The target was the bacterial REDY-like protein HapK: MPKFKMLVLSNAVDARDEEFNRWYDEVHLRDVFRVPGVTGAERYRMRSGKGWKYLAIYELECDDPAAVERELMARAGTDAMQMTDAFDMQSFYMGSAELITPFRAA

The starting binder was a nanobody: QVQLVESGGGLVQAGGSLRLSCAASGIDFDSYVMAWYRQDPGKQRALVARIFLAMKPQYDDSVKGRFTISRDNAKNTVHLQMNSLKPEDTAVYYCNARDVFSVAQYWGQGTQVTVSS

Predicted complex (target, then binder):
């Protein structure tokens, strides 16, 4: 099964970070995990760079990451995946990447 | 090639209504945040409203309750219903499309809205 990562770079609206993070951790990650193909999730606070404060990285096991992206987008804003008003639509970015080279210390 | 063409602007008396339309081509609406911005002379463009997927639309506080953004995916159009217009709403209104999978943004050429007192 091919392995991919899906990343989401995001911000909270108008300094509503506590509400944004609570929604993300307590509600959103579970809803994303219900999307077929999603097998892992980690969230990070950005320590450098400009434009985004938060990063989510999802592990995907699927034939086509575009199908996972389409399913996620079809659910967003519905009862299956409730979204917070603290999510900044203006700045977020998402994408997926295929594993090319695994590299580990022996 | 992405193209955005606005229409529906014009002159209207205070308290009146206008409906702006943005015809989009070359985009898949499901991957774009669609928005309306407006610009006074000499100032930067300011957000009016934005819409993405089934998420709740977002509005600038100055237009909440008066303006409604909507989209029609079958016709590849985005609309801004503008009610209870005030002279302060006078501006050039621009349609904007932002691809969530890239850094690409696209702008229309703008449509003038003039609200007389």
């Amino acid at each position: 099964m091919p392995k991919f990562k899906m990343l989401v770079l995001s911000n909270a609206v108008d300094a509503r970070d506590e509400e944004f993070n609570r929604w993300y951790d307590e509600v959103h990650l579970r809803d994303v995990f219900r999307v077929p193909g999603v097998t892992g999730a980690e969230r990070y606070r950005m320590r450098s760079g400009k434009g985004w404060k938060y990063l989510a990285i999802y592990e995907l096991e699927c034939d086509d990451p575009a199908a996972v992206e389409r399913e996620l987008m079809a659910r967003a804003g519905t009862d299956a995946m409730q979204m917070t008003d603290a999510f900044d639509m203006q700045s977020f970015y998402m994408g997926s990447a295929e594993l090319i080279t695994p590299f580990r210390a022996a | 090639q992405v193209q955005l063409v606005e229409s529906g602007g014009g002159l209207v008396q205070a308290g009146g209504s206008l409906r702006l339309s943005c015809a989009a081509s070359g985009i898949d609406f499901d991957s774009y945040v669609m928005a309306w911005y407006r610009q006074d002379p000499g100032k930067q463009r300011a957000l009016v409203a934005r819409i993405f997927l089934a998420m709740k639309p977002q509005y600038d506080d100055s237009v909440k309750g008066r303006f409604t953004i909507s989209r029609d995916n079958a016709k590849n159009t985005v609309h801004l219903q503008m009610n209870s217009l005030k002279p302060e709403d006078t501006a050039v209104y621009y349609c904007n499309a932002r691809d969530v999978f890239s850094v690409a943004q696209y702008w229309g050429q703008g449509t003038q809205v003039t609200v007389s007192s």

The site combined the target's helical E69 and M73, its strand residues Y93 and M94, and loop residues between them, notably M89, Q90 and F92. Numbering is sequential along each chain, with no antibody scheme. Every structure and effect here was computed, and none was confirmed by experiment.

We begin with L to M at position 53 in CDR2 and F to I at position 101 in CDR3. Both original residues rested on the target's M73, and F101 also met its E69 and M94. In this variant, predicted recognition was far poorer than in the starting design. No reliable pose emerged, so contacts could not explain the loss.

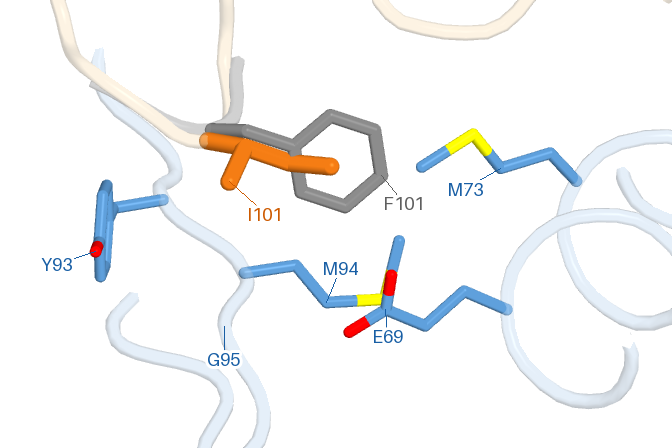
F to I at position 101, with the old side chain gray, the new one orange, and target residues including E69, M73 and M94 blue. These views use one predicted model apiece and draw its polar contacts as dashes; the text goes by what most predictions agree on, which may be fewer bonds.

Next came D to I at position 30 in CDR1 and A to N at position 54 in CDR2. D30 had grazed the target's M73, and A54 lay against its G77. With these edits, the complex was predicted to form about as readily, and neither was kept. I30 made no lasting contact, N54 added the target's T78, and the binder's Q58 lost a hydrogen bond, perhaps an even trade.

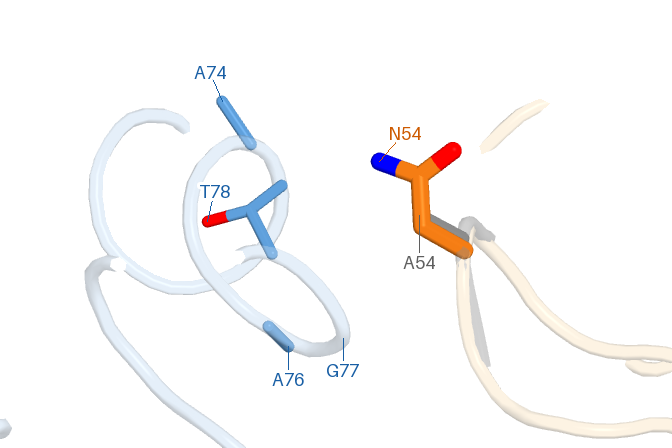
A to N at position 54, near the target's G77 and T78.

Another variant paired D to F at position 30 with S to M at position 102 in CDR3, where the old residues brushed the target's M73 and Y93, respectively. The pair weakened the predicted interaction. F30 settled against the target's R70 and M73, while M102 still hardly reached Y93, so the contacts left the decline unexplained.

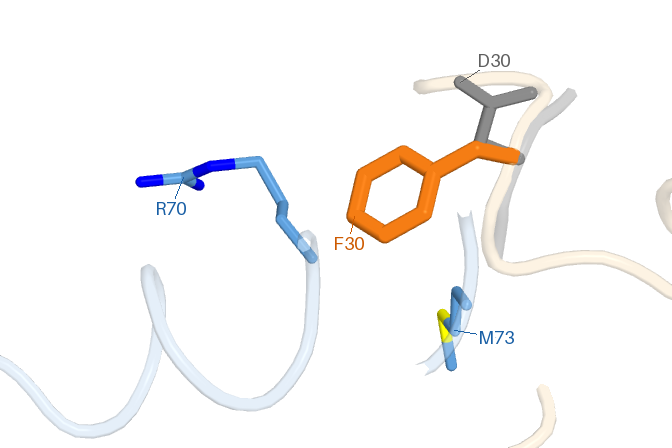
D to F at position 30, beside the target's R70 and M73.

Now consider L to Y at position 53 with F to L at position 101, replacing the two residues that leaned on the target's M73. Modelled recognition was far poorer than in the starting design. The binder could not be placed with confidence, and the blame could not be divided between the edits.

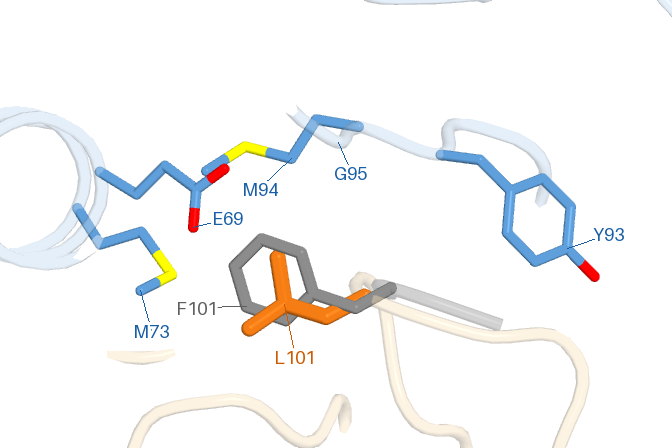
F to L at position 101, with the target's E69, M73 and M94.

D to N at position 30 came with R to S at position 50 in CDR2. D30 had skimmed the target's M73, while R50 lay against its M89 and Q90 and hydrogen-bonded to Q90. The complex was predicted to form more readily, and this became the best design so far, with both edits carried forward. N30 stayed peripheral, and S50 kept the hydrogen bond. The binder's L47 and R98 gained contact with the target's Q90 and S91, respectively, although M55 left the target's F87 and K56 lost its salt bridge to D85. Removing a bulky arginine may have eased the fit around Q90, but neither edit was tested alone.

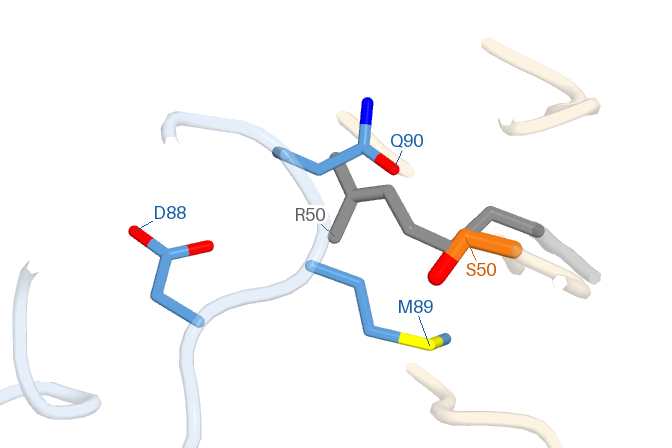
R to S at position 50, near the target's M89 and Q90.

On that background came A to Y at position 35 in CDR1 and A to Y at position 54. The first alanine scarcely reached the target's Q90, and the second sat on its G77. Together the edits greatly weakened the computed interaction. Y35 met Q90 and bonded to the target's M89 backbone, and Y54 added T78, but the binder's Y37 and S50 lost their hydrogen bonds to Q90. The added bulk plausibly disturbed that polar arrangement.

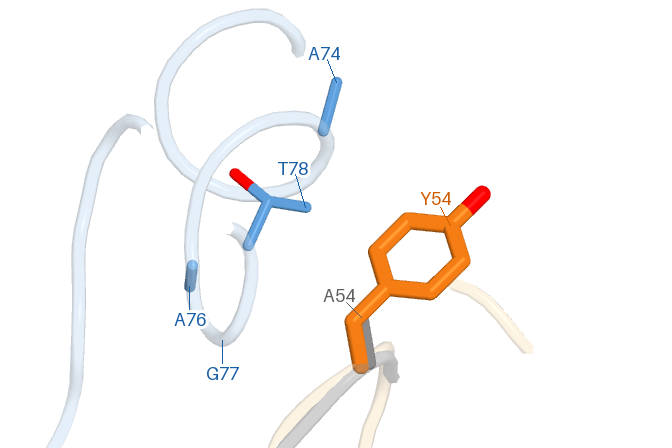
A to Y at position 54, beside the target's G77 and T78.

I to T at position 51 changed a CDR2 residue that only brushed the target's M89. Predicted recognition roughly equalled that of the best design so far, which stood. T51 remained marginal, and new contacts from the binder's V33 and Q58 to M89 may have offset the loss of S50's hydrogen bond.

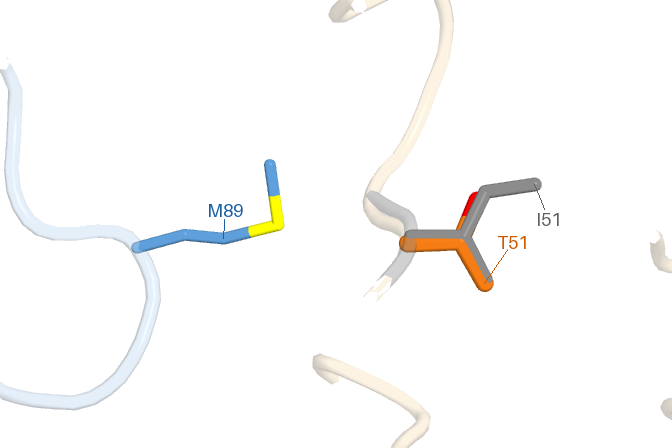
I to T at position 51, with the target's M89.

I to V at position 51 shortened that same lightly engaged side chain. The complex was expected to form about as readily, and isoleucine stayed. V51 hardly met the target, though the binder's M55 regained the target's F87. Position 51 seemed to contribute little directly.

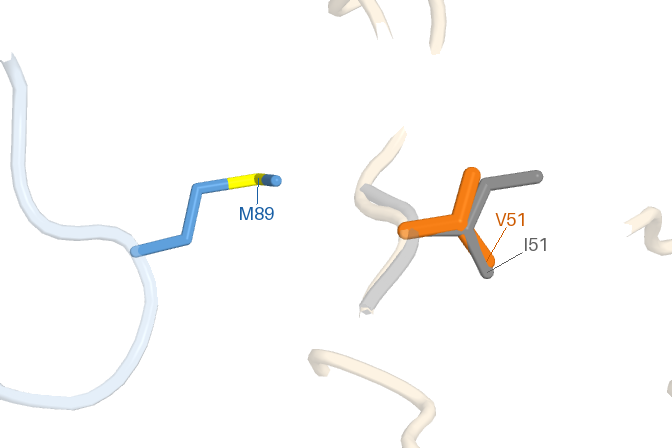
I to V at position 51, with the target's M89.

V to T at position 100 altered a CDR3 residue that nestled against the target's F92 and M94 and made a backbone-to-backbone hydrogen bond with M94. This edit weakened the predicted interaction. T100 kept that bond and the F92 contact but lost the packing against M94. Threonine resembles valine in shape, so the likely cost was putting a hydroxyl on a greasy patch.

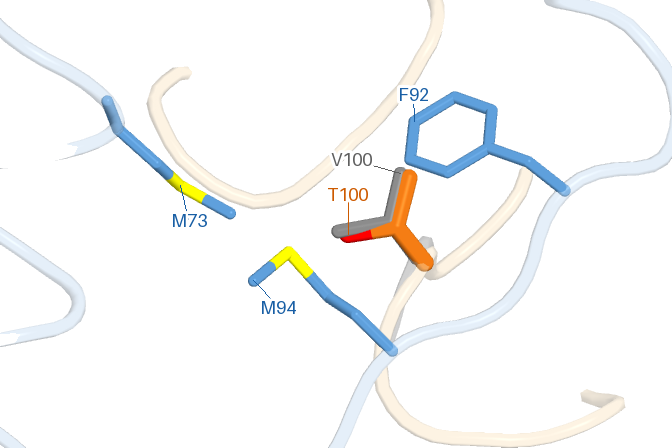
V to T at position 100, near the target's F92 and M94.

I to M at position 51, at the fringe of the target's M89, accompanied R to W at position 98 in CDR3. R98 had hydrogen-bonded to the target's backbone at M89, Q90 and F92 and lain along Q90 and S91. Modelled recognition was poorer than in the best design so far. M51 stayed marginal, W98 only grazed Q90 and F92, and V100 lost its packing on the target's M94. The missing arginine bonds were the likelier cause, though the pair could not establish that.

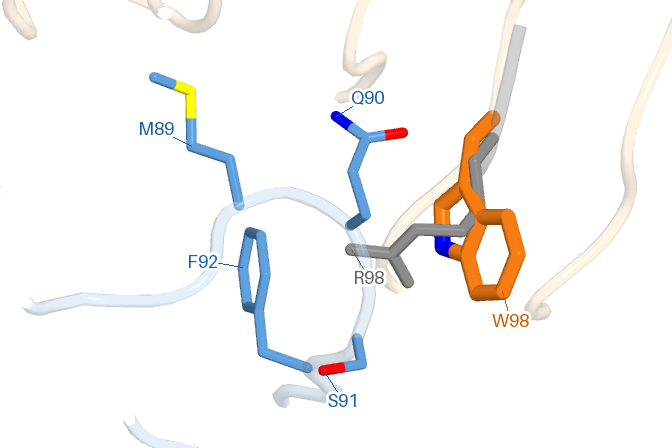
R to W at position 98, beside the target's M89 through F92.

Then came A to T at position 35 and S to L at position 50. A35 had brushed the target's Q90, and S50 had hydrogen-bonded to it. The complex was predicted to form about as readily, so neither edit was retained. T35 had no steady contact, while L50 lay against the target's M89 and Q90. Packing may have compensated for the lost bond, or the edits may have offset each other.

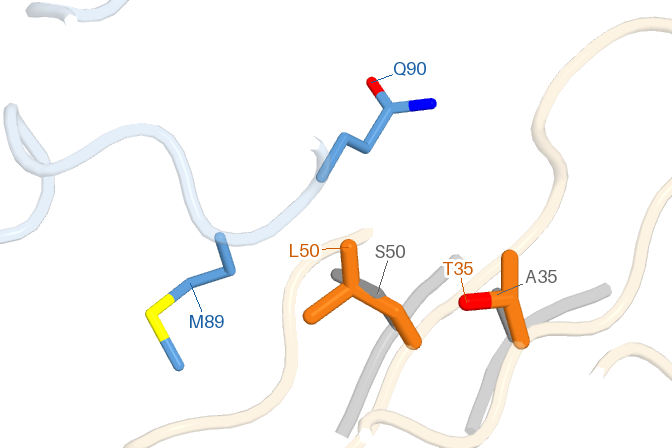
S to L at position 50 and A to T at position 35, with the target's M89 and Q90.

R to S at position 98, alone, replaced the arginine that bonded to the target's loop backbone. The edit weakened the computed interaction. S98 scarcely reached the target's Q90, and V100 again lost its packing on M94, although the binder's K56 recovered its salt bridge. This isolated the value of arginine, which probably had the reach and hydrogen-bond donors to anchor CDR3.

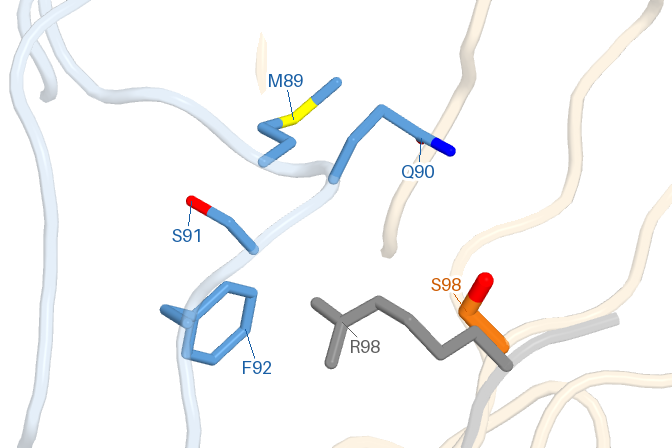
R to S at position 98, near the target's M89 through F92.

M to V at position 55 changed a CDR2 residue resting on the target's M83 and M89. Predicted recognition was about level with the best design so far, and methionine stayed. V55 held both contacts and added the target's A76, suggesting that a smaller hydrophobic side chain sufficed.

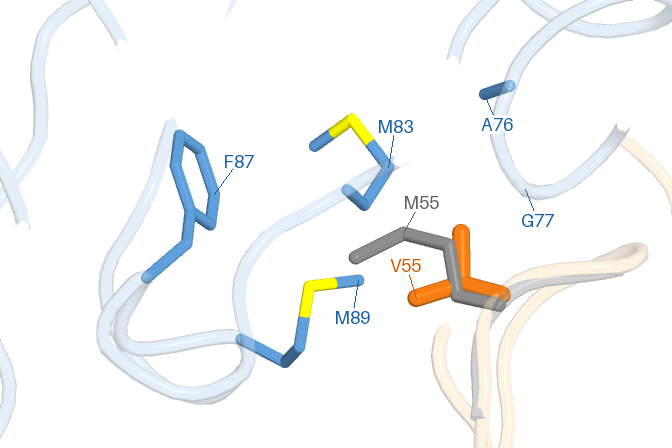
M to V at position 55, among the target's A76, M83 and M89.

M to F at position 55 was combined with R to T at position 98, changing both the contact with those target methionines and the residue bonded to the loop backbone. The complex was expected to form far less readily. F55 touched the target's A76, M83, F87 and M89, but T98 lost the backbone bonds, and V100 its packing on M94. Extra packing apparently could not replace arginine, though F55 may have carried its own cost.

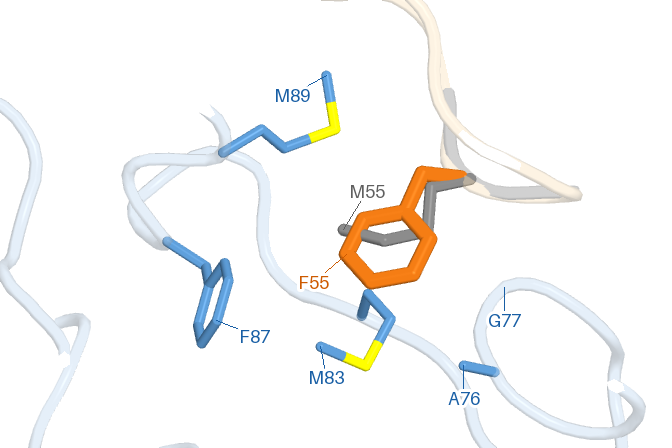
M to F at position 55, among the target's A76, M83, F87 and M89.

S to I at position 50 replaced the serine that hydrogen-bonded to the target's Q90. This edit strengthened the predicted interaction and was carried forward in the best design so far. I50 pressed against the target's M89 and Q90, M55 regained the target's F87, and Q58 added a bond to the D85 backbone. A compact, branched hydrophobic residue seemed to suit this spot. Leucine had made similar contacts without a gain, perhaps because of its shape or its companion edit.

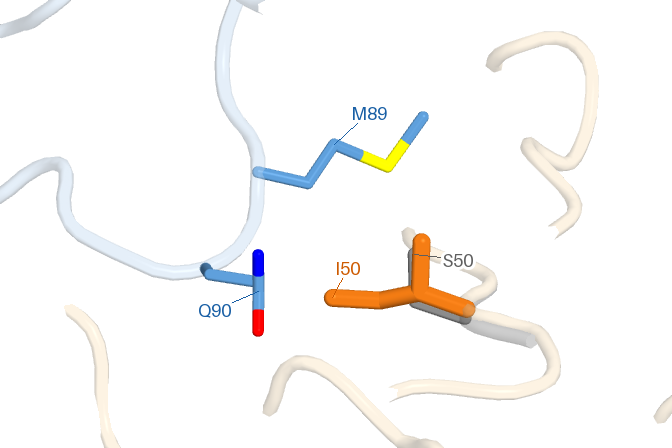
S to I at position 50, beside the target's M89 and Q90.

L to M at position 53 now came alone, at the contact with the target's M73. Modelled recognition was about equal to that of the best design so far, and leucine stayed. M53 still met M73, although the binder's R98 and V100 each lost some packing. That tolerance cast suspicion on I101 in the first variant, albeit on a different background.

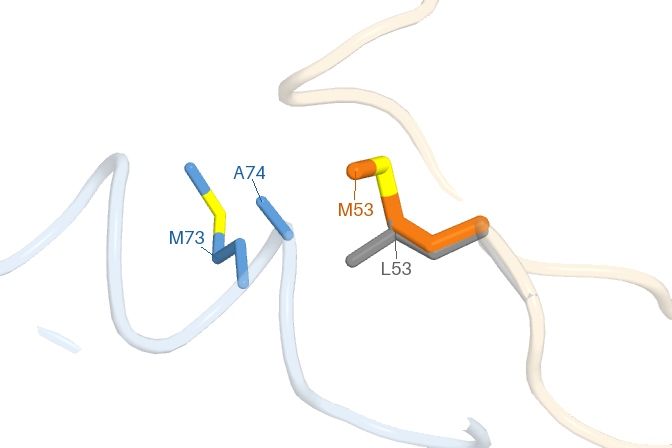
L to M at position 53, near the target's M73 and A74.

Q to K at position 58 changed a CDR2 residue that bonded to the target's backbone at D85 and F87 and touched M89. The complex was predicted to form about as readily, and the edit was not kept. K58 lost the F87 bond but retained the rest and lay against D85, whose opposite charge may have compensated.

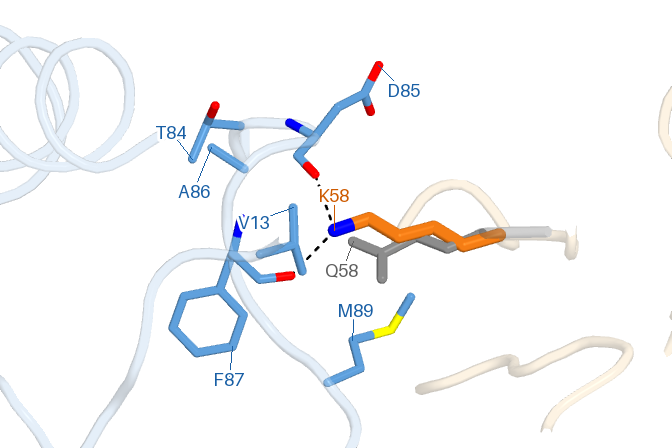
Q to K at position 58, with the target's D85, F87 and M89.

F to Y at position 101 added a hydroxyl to the ring lying on the target's E69, M73 and M94. It left the predicted interaction essentially alone, and phenylalanine stayed. Y101 lost M73 but held E69 and M94. Given the earlier isoleucine and leucine pairs, the aromatic ring may have been what mattered.

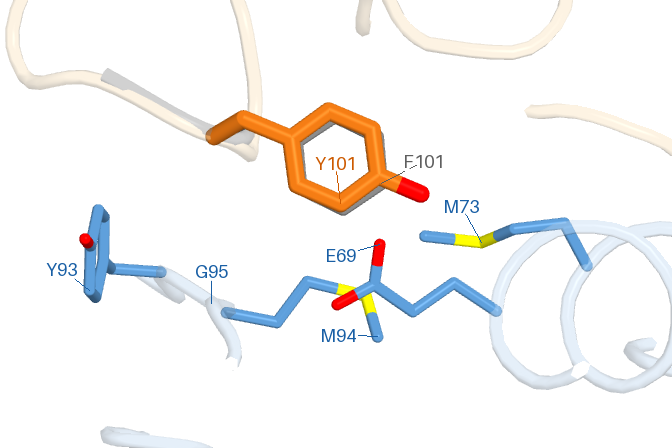
F to Y at position 101, beside the target's E69, M73 and M94.

The best design overall carried D to N at position 30 and R to I at position 50, and its confidently modelled interface was predicted to improve on the start: QVQLVESGGGLVQAGGSLRLSCAASGIDFNSYVMAWYRQDPGKQRALVAIIFLAMKPQYDDSVKGRFTISRDNAKNTVHLQMNSLKPEDTAVYYCNARDVFSVAQYWGQGTQVTVSS

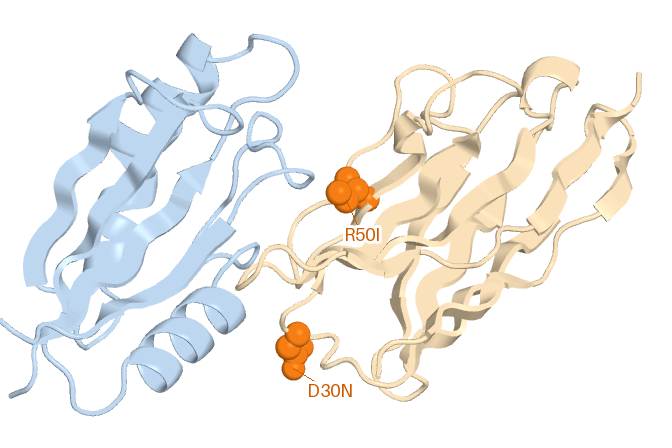
The whole final complex, with the target pale blue, the binder pale orange, and its changed side chains, N30 and I50, as orange spheres.

So what did this target want? The predictions favored arginine at binder position 98 to bond to the target's loop backbone, nonpolar valine at 100 against its F92 and M94, and probably an aromatic ring at 101. At 50 they favored isoleucine against the target's M89 and Q90, with the framework's Y37 and L47 also holding Q90. They accepted leucine or methionine at 53, methionine or valine at 55, and glutamine or lysine at 58. They argued against replacing R98, making 100 polar, or putting tyrosines at 35 and 54 together, even when such edits brought new contacts.